Designing a minibinder against a pancrustacean CutA homolog

The binder covers a patch of the CutA homolog made up of two stretches of helix, the loops beside them and part of a β-sheet.

Target sequence: MSNGQDTRAVFVTAPSTEVAQTLAQACVNIIPGLTSVYEWEGKVQSDSESLLMIKTSDSKLSKLSEWVVQNHPYDVPEVIALPIQGGSESYINWIKETLKKAPIVKE

Starting design, 88 residues: SERVNGLPVDVVDEKGKRYRIMVIIRYDEKYAKNAEKAEKEFKKLAEKLKDEKDLKLTKKEHEKKAKELEKKYKGLKIKVMVYPRKPG

A model of the two together, with the target as the first chain:
């Protein structure tokens, strides 16, 4: 339960899998086949996109978000984060160890 | 293992519409030095064209550079994509 509370799952929408790959760093799932439905300028939009699920630490969240915004083709990209309430101990530890070795914001 | 880097290049056309060209460089880690050299050349090209308002020309110049650098440096696969700058 408490083993994942310093980690975050960050969701980022990308226009394609190739763009998602440019944003993917250490601990990322890239999920193709996303259909995004939203209202913009009074009209319903429907886009085919890809979703990144980035696993990071609370302390790195702000810099990761800033880097994604800087390197994203969209002007205001979707970057939202949820706390990871818990998970398998070995996987949560792997996330933490990977983040120590790979500074996300320096690529 | 394979790496994929993206280099953003911003363009504002004569109507004031904003676009982002994404130069996407795919390479195996053993060719990282070549990817670094290619990135420097793309940064020089982007600086040369920073005030260019012709989106099609800017895209074409980056595509031409991509083909040149794929021949010049072993191990690089480079794509050039154009996106309007809009809220996601």

The helices contribute target residues E18, V19, Q21, T22, Q70 and N71, the loops P15, S16 and H72 to D75, and the strands Y38, W40 and Q45. All structures and binding outcomes here are computational predictions, not measurements. Each design mutates the running best, initially the starting sequence, and is compared with it.

The first design carries R85H. Binder R85, in the C-terminal loop, hydrogen bonds to the backbone of target H72, P73 and Y74 and forms a salt bridge with D75. The mutation is predicted to be deleterious, and no reliable bound pose emerges. Histidine, shorter and mostly uncharged, probably cannot serve both the carbonyls and the carboxylate.

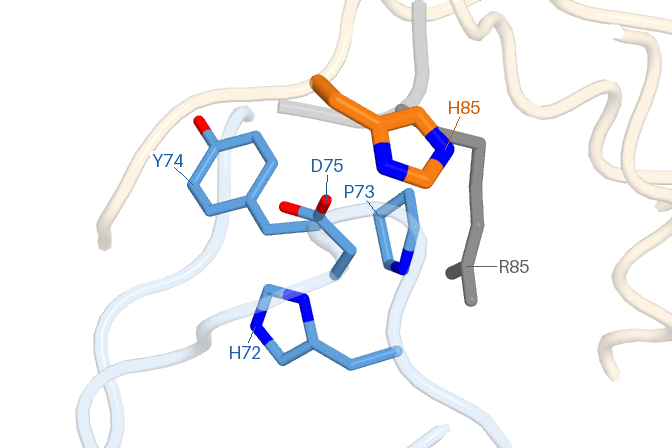
R85H beside target H72 to D75, with the old side chain gray, the new one orange and target residues blue. Throughout, dashed lines are the polar contacts of just the one model drawn; the text follows the consensus of the predictions, so the two can differ.

Next come M22P, P87A and G88Q. Binder M22, on the second strand, rests on target P73, while in the tail P87 lies against target W40 and G88 makes a backbone hydrogen bond with target V76. This design scores below the running best and cannot be placed with confidence. Proline may disrupt the strand, though the three effects cannot be separated.

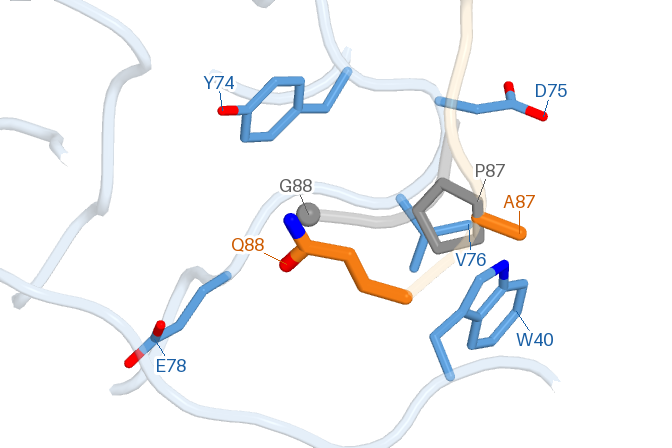
G88Q and P87A overlaid on the earlier pose, near target W40, D75 and V76.

G6K replaces a first-strand glycine that only brushes target T22 and N71. The result is a poorer predicted binder with an uncertain pose. There may be too little room for a long side chain so near the target helix.

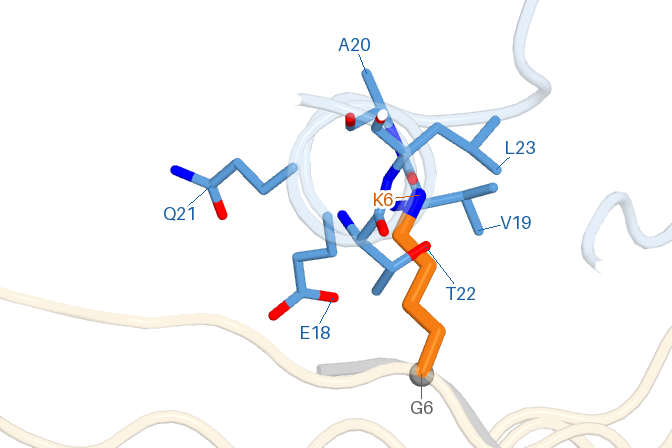
G6K overlaid on the earlier pose, beside target E18 to L23.

P8S, M22F and R85E are tried together. Binder P8 grazes target Q70 and N71, M22 touches target P73, and R85 pairs with target D75. The combination is predicted to be deleterious, leaving no dependable pose. Glutamate facing an aspartate and backbone carbonyls is a plausible cause, but not the only candidate.

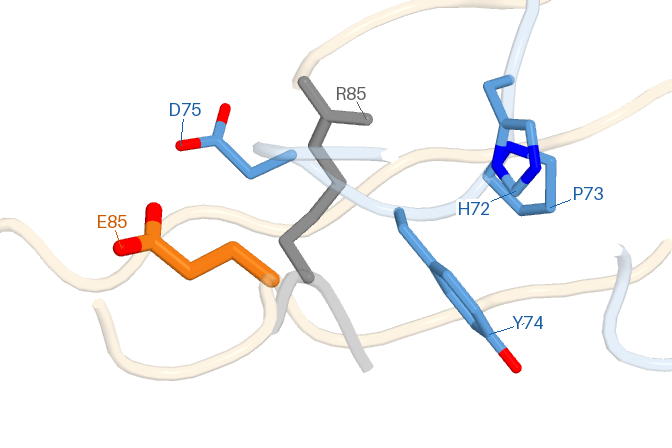
R85E beside target H72 to D75.

R18K, M22I and I24Y all fall on the binder's second strand, where R18 forms a salt bridge with target D75, M22 meets target P73, and I24 sits against target E18 and T22. The design scores below the running best, and its placement is unresolved. Tyrosine or a β-branched isoleucine may fit this shallow surface poorly.

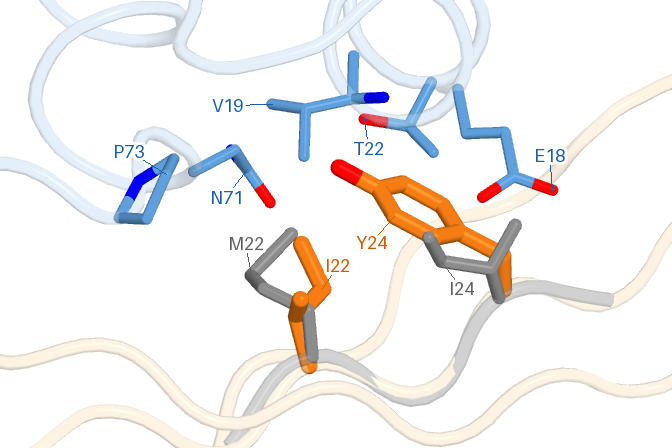
I24Y and M22I overlaid on the earlier pose, near target E18, T22 and P73.

Another design pairs R20A with M81P. Binder R20 hydrogen bonds to the backbone of target Q70 and H72 and leans on P73, whereas M81, in a loop, has no lasting contact. The pair is predicted to be beneficial and becomes the running best. A20 keeps only the P73 contact, and P81 stays clear of the target. Binder P8 now packs against target N71 and H72, and M22 reaches target V19, although binder K79, R85 and G88 each give up a contact. The smaller side chain may let the sheet settle closer, but the proline could also contribute.

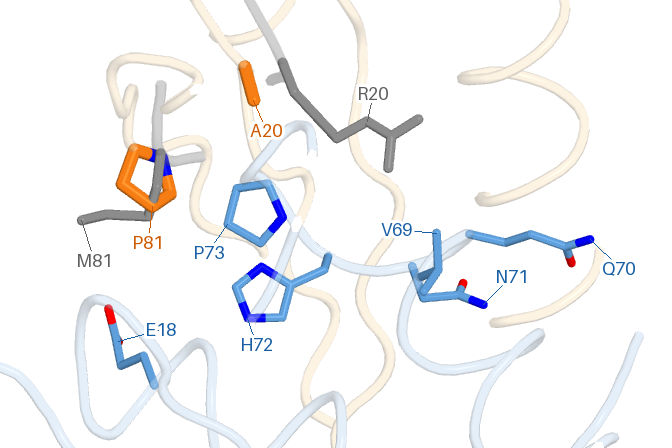
R20A and M81P with target E18 and V69 to P73.

N5H alters a first-strand residue that just reaches target T22. It is predicted to be neutral and is not kept. H5 skims target T22 and E107, and binder G88 regains its bond to target V76. Position 5 appears peripheral.

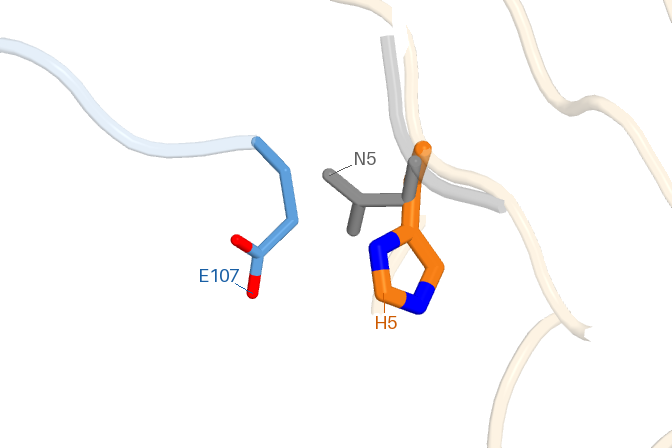
N5H near target E107.

R18H and Y83L follow. Binder R18 pairs with target D75, and Y83, on the fourth strand, covers target P15, S16, V19 and P73 while hydrogen bonding to S16. This is a poorer predicted binder than the running best. H18 loses its hold on the target and L83 retains only P73. Both the missing charge pair and the loss of the broad ring probably outweigh a restored bond from binder G88.

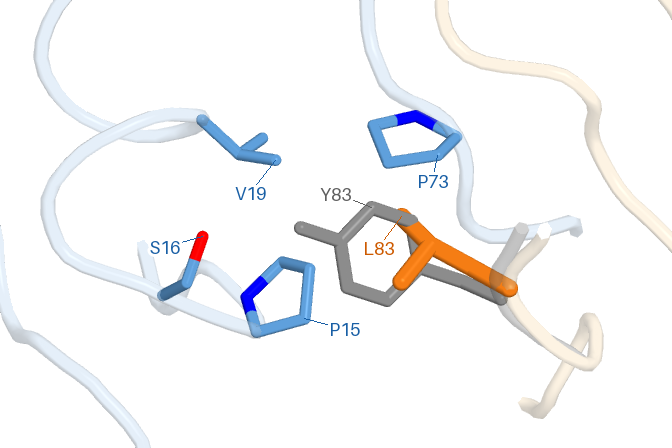
Y83L with target P15, S16, V19 and P73.

R85K changes the arginine that now bonds to the backbone of target P73 and Y74 and pairs with D75. It scores above the running best and takes its place. K85 keeps the salt bridge and the P73 bond and lies along P73, Y74 and D75. Binder K86 gains contact with target Y38, while Y83 slips off target P73. Lysine preserves a long, positive side chain, which seems to suit this site, though the contacts do not clearly explain the gain.

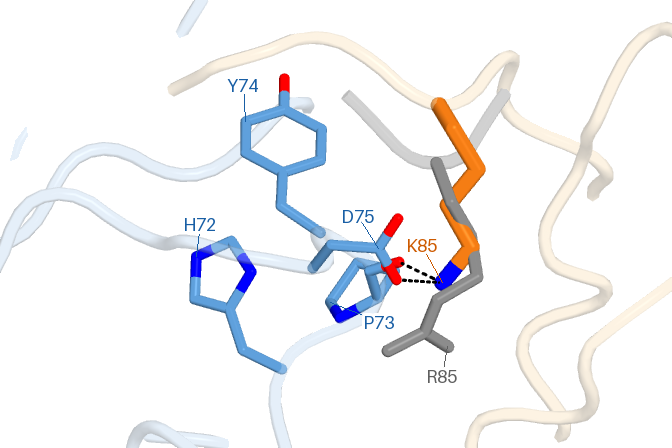
R85K beside target H72 to D75.

R18G, R26M and K85Y replace the binder's two salt-bridge partners for target D75 and a second-strand arginine that hydrogen bonds to target Q21. The set is predicted to be strongly deleterious, and no credible pose remains. Removing three positive charges at once probably strips away too much polar anchoring.

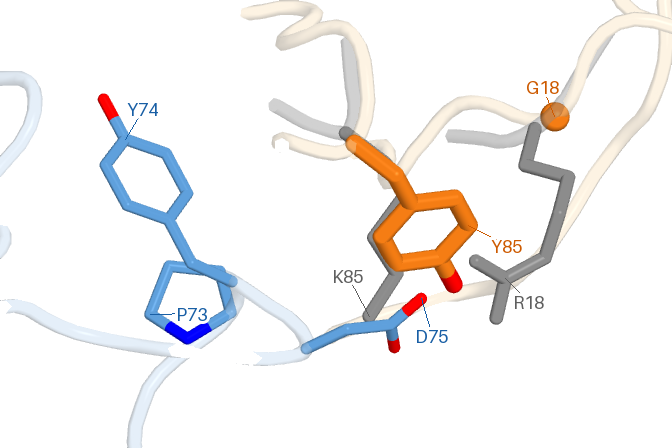
K85Y and R18G with target P73, Y74 and D75.

In the design with N5Y, R18K and P87S, the outgoing residues make a hydrogen bond to target K106, a salt bridge with target D75 and a contact with target W40, respectively. It scores about level with the running best, which stays. Y5, K18 and S87 touch the target only lightly, while binder K86 adds a backbone bond to target D75. Either those three contacts are modest or the new bond compensates.

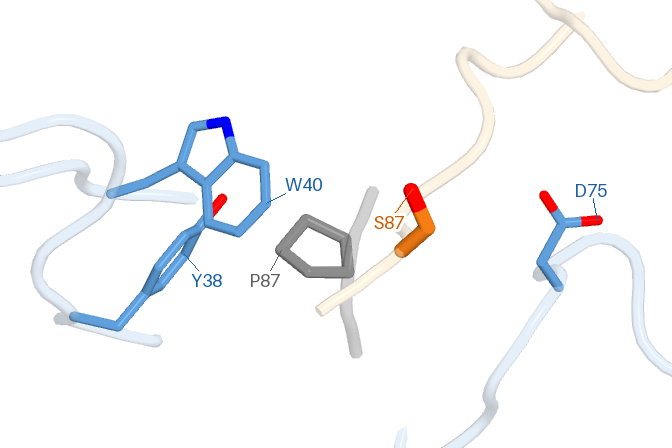
P87S with target Y38, W40 and D75.

R18K is then combined with A20E and Y83L. Binder R18 pairs with target D75, A20 rests on target P73, and Y83 spans target P15, S16 and V19. The design scores far below the running best and lacks a trustworthy pose. Since R18K was tolerated in the preceding design, suspicion falls on the lost ring and the acid introduced near the target's loop.

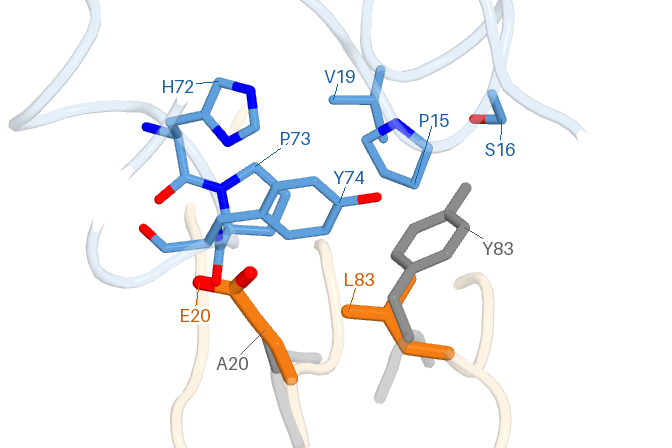
Y83L and A20E overlaid on the earlier pose, near target P15, S16, V19 and P73.

G6E, A20E and Y83W change the binder glycine near target T22 and N71, the alanine on target P73 and the tyrosine bonded to target S16. This is a much poorer predicted binder, with no settled pose. All three side chains grow, so crowding is plausible, and two acids are brought toward an already acidic surface.

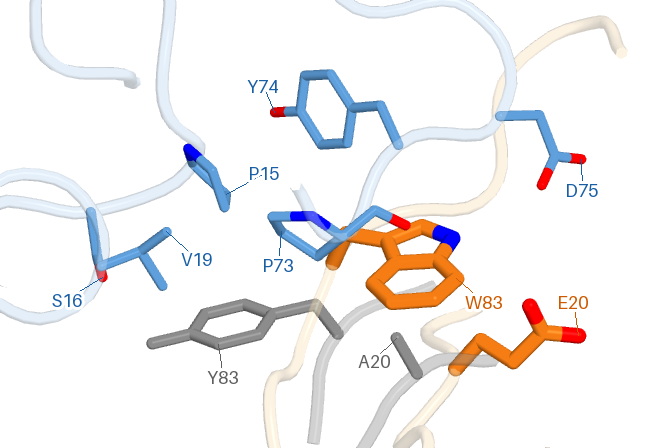
Y83W and A20E with target P15, S16, V19 and P73 to D75.

N5S, I25F and K86E come next. Binder N5 bonds to target K106, I25 on the second strand has no regular target contact, and K86 lies on target Y38 and Y74 and forms salt bridges with D47 and E49. Together the mutations are predicted to be beneficial, and all are carried forward. S5 merely grazes target T22, E86 grazes target W40, and F25 makes no contact. The contacts do not explain the improvement, although F25 might help the binder's own packing.

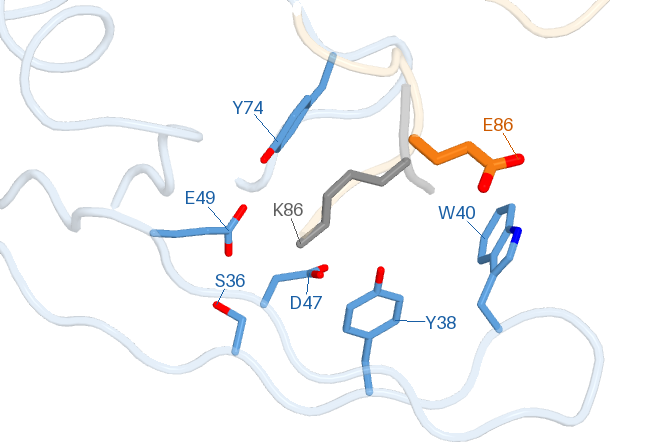
K86E with target Y38, W40, D47, E49 and Y74.

T58V and K59E, at second-helix positions that do not engage the target, are joined by K85R. Binder K85 bonds to the backbone of target P73 and D75 and pairs with the D75 side chain. The design is a better predicted binder and becomes the running best. V58 and E59 remain out of contact. R85 adds a bond to the target H72 backbone but lacks the salt bridge, and binder P8 and M22 each shed a contact. Because the opposite swap also helped earlier, arginine cannot be called the better residue, and the helix mutations may share the credit.

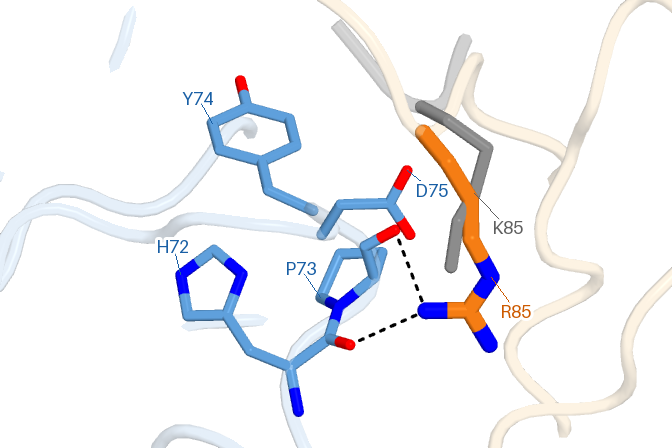
K85R beside target H72 to D75.

P84H and E86D modify a fourth-strand proline that brushes target P73 and Y74 and a glutamate lying near the like-charged target D75. They are predicted to be deleterious. H84 and D86 sit much as their predecessors did, but binder P87 loses contact with target Y38. Without the rigid proline, the tail may be less well positioned.

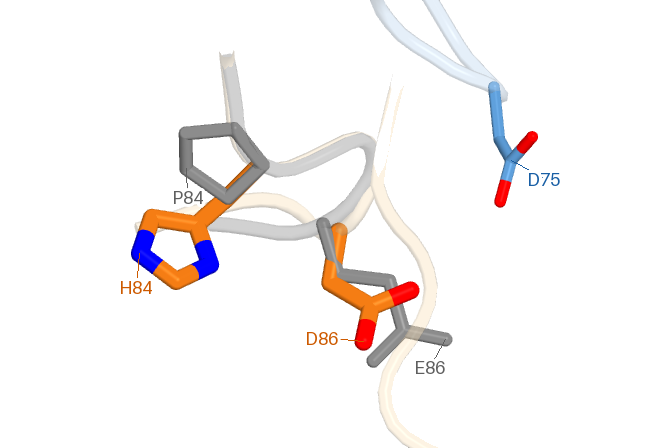
P84H and E86D near target D75.

V4A, A20K and P87W are tried together. Binder V4, on the first strand, sits on target Q21 and T22, A20 on target P73, and P87 on target Y38 and W40, with a hydrogen bond from its backbone to W40. The design scores far below the running best. A4 keeps its contacts and K20 even gains a salt bridge with target D75, but W87 hardly reaches the target and binder R85 loses its bonds to target H72 and P73. The larger side chains probably displace the tail.

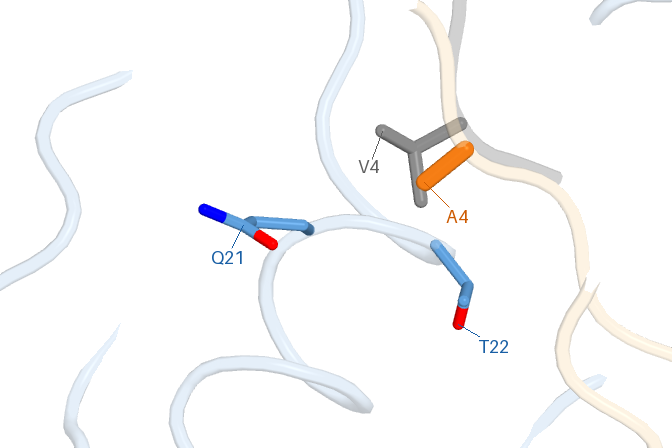
V4A with target Q21 and T22.

The best design overall is the one that introduced T58V, K59E and K85R. It is a far better predicted binder than the start, with a confidently modelled interface. It carries N5S, R20A, I25F, T58V, K59E, M81P and K86E, and position 85 is arginine again.

Final sequence: SERVSGLPVDVVDEKGKRYAIMVIFRYDEKYAKNAEKAEKEFKKLAEKLKDEKDLKLVEKEHEKKAKELEKKYKGLKIKVPVYPREPG

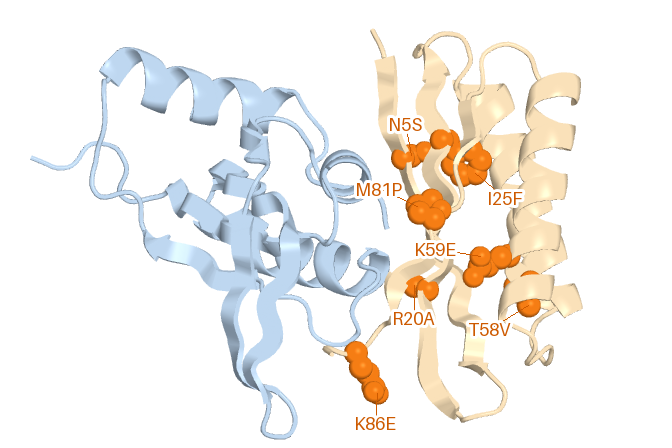
The final complex, with the target pale blue, the binder pale orange and side chains that differ from the start as orange spheres.

Against this target, the predictions favor a binder built around the target's H72 to D75 loop. Binder position 85 needs a long, positive side chain, arginine or lysine, to meet that loop's backbone. Tyrosine at 83 covers target P15, S16, V19 and P73, and small residues appear to suit binder positions 6 and 20. Binder V4, P8, M22 and I24 pack along the target helices and P73, flanked by R26 on target Q21 and R18 on target D75. Proline at 87 fits against target Y38 and W40, though serine is tolerated in one combination. Position 5 is permissive, and 86 need not be positive.

The predictions disfavor histidine at 85 and lysine at 6 most directly. From combined mutations, they also argue against glutamate or tyrosine at 85, charged residues at 20, tryptophan at 87, and replacing binder M22, Y83 or P84. An added salt bridge is not in itself a sign of better predicted binding.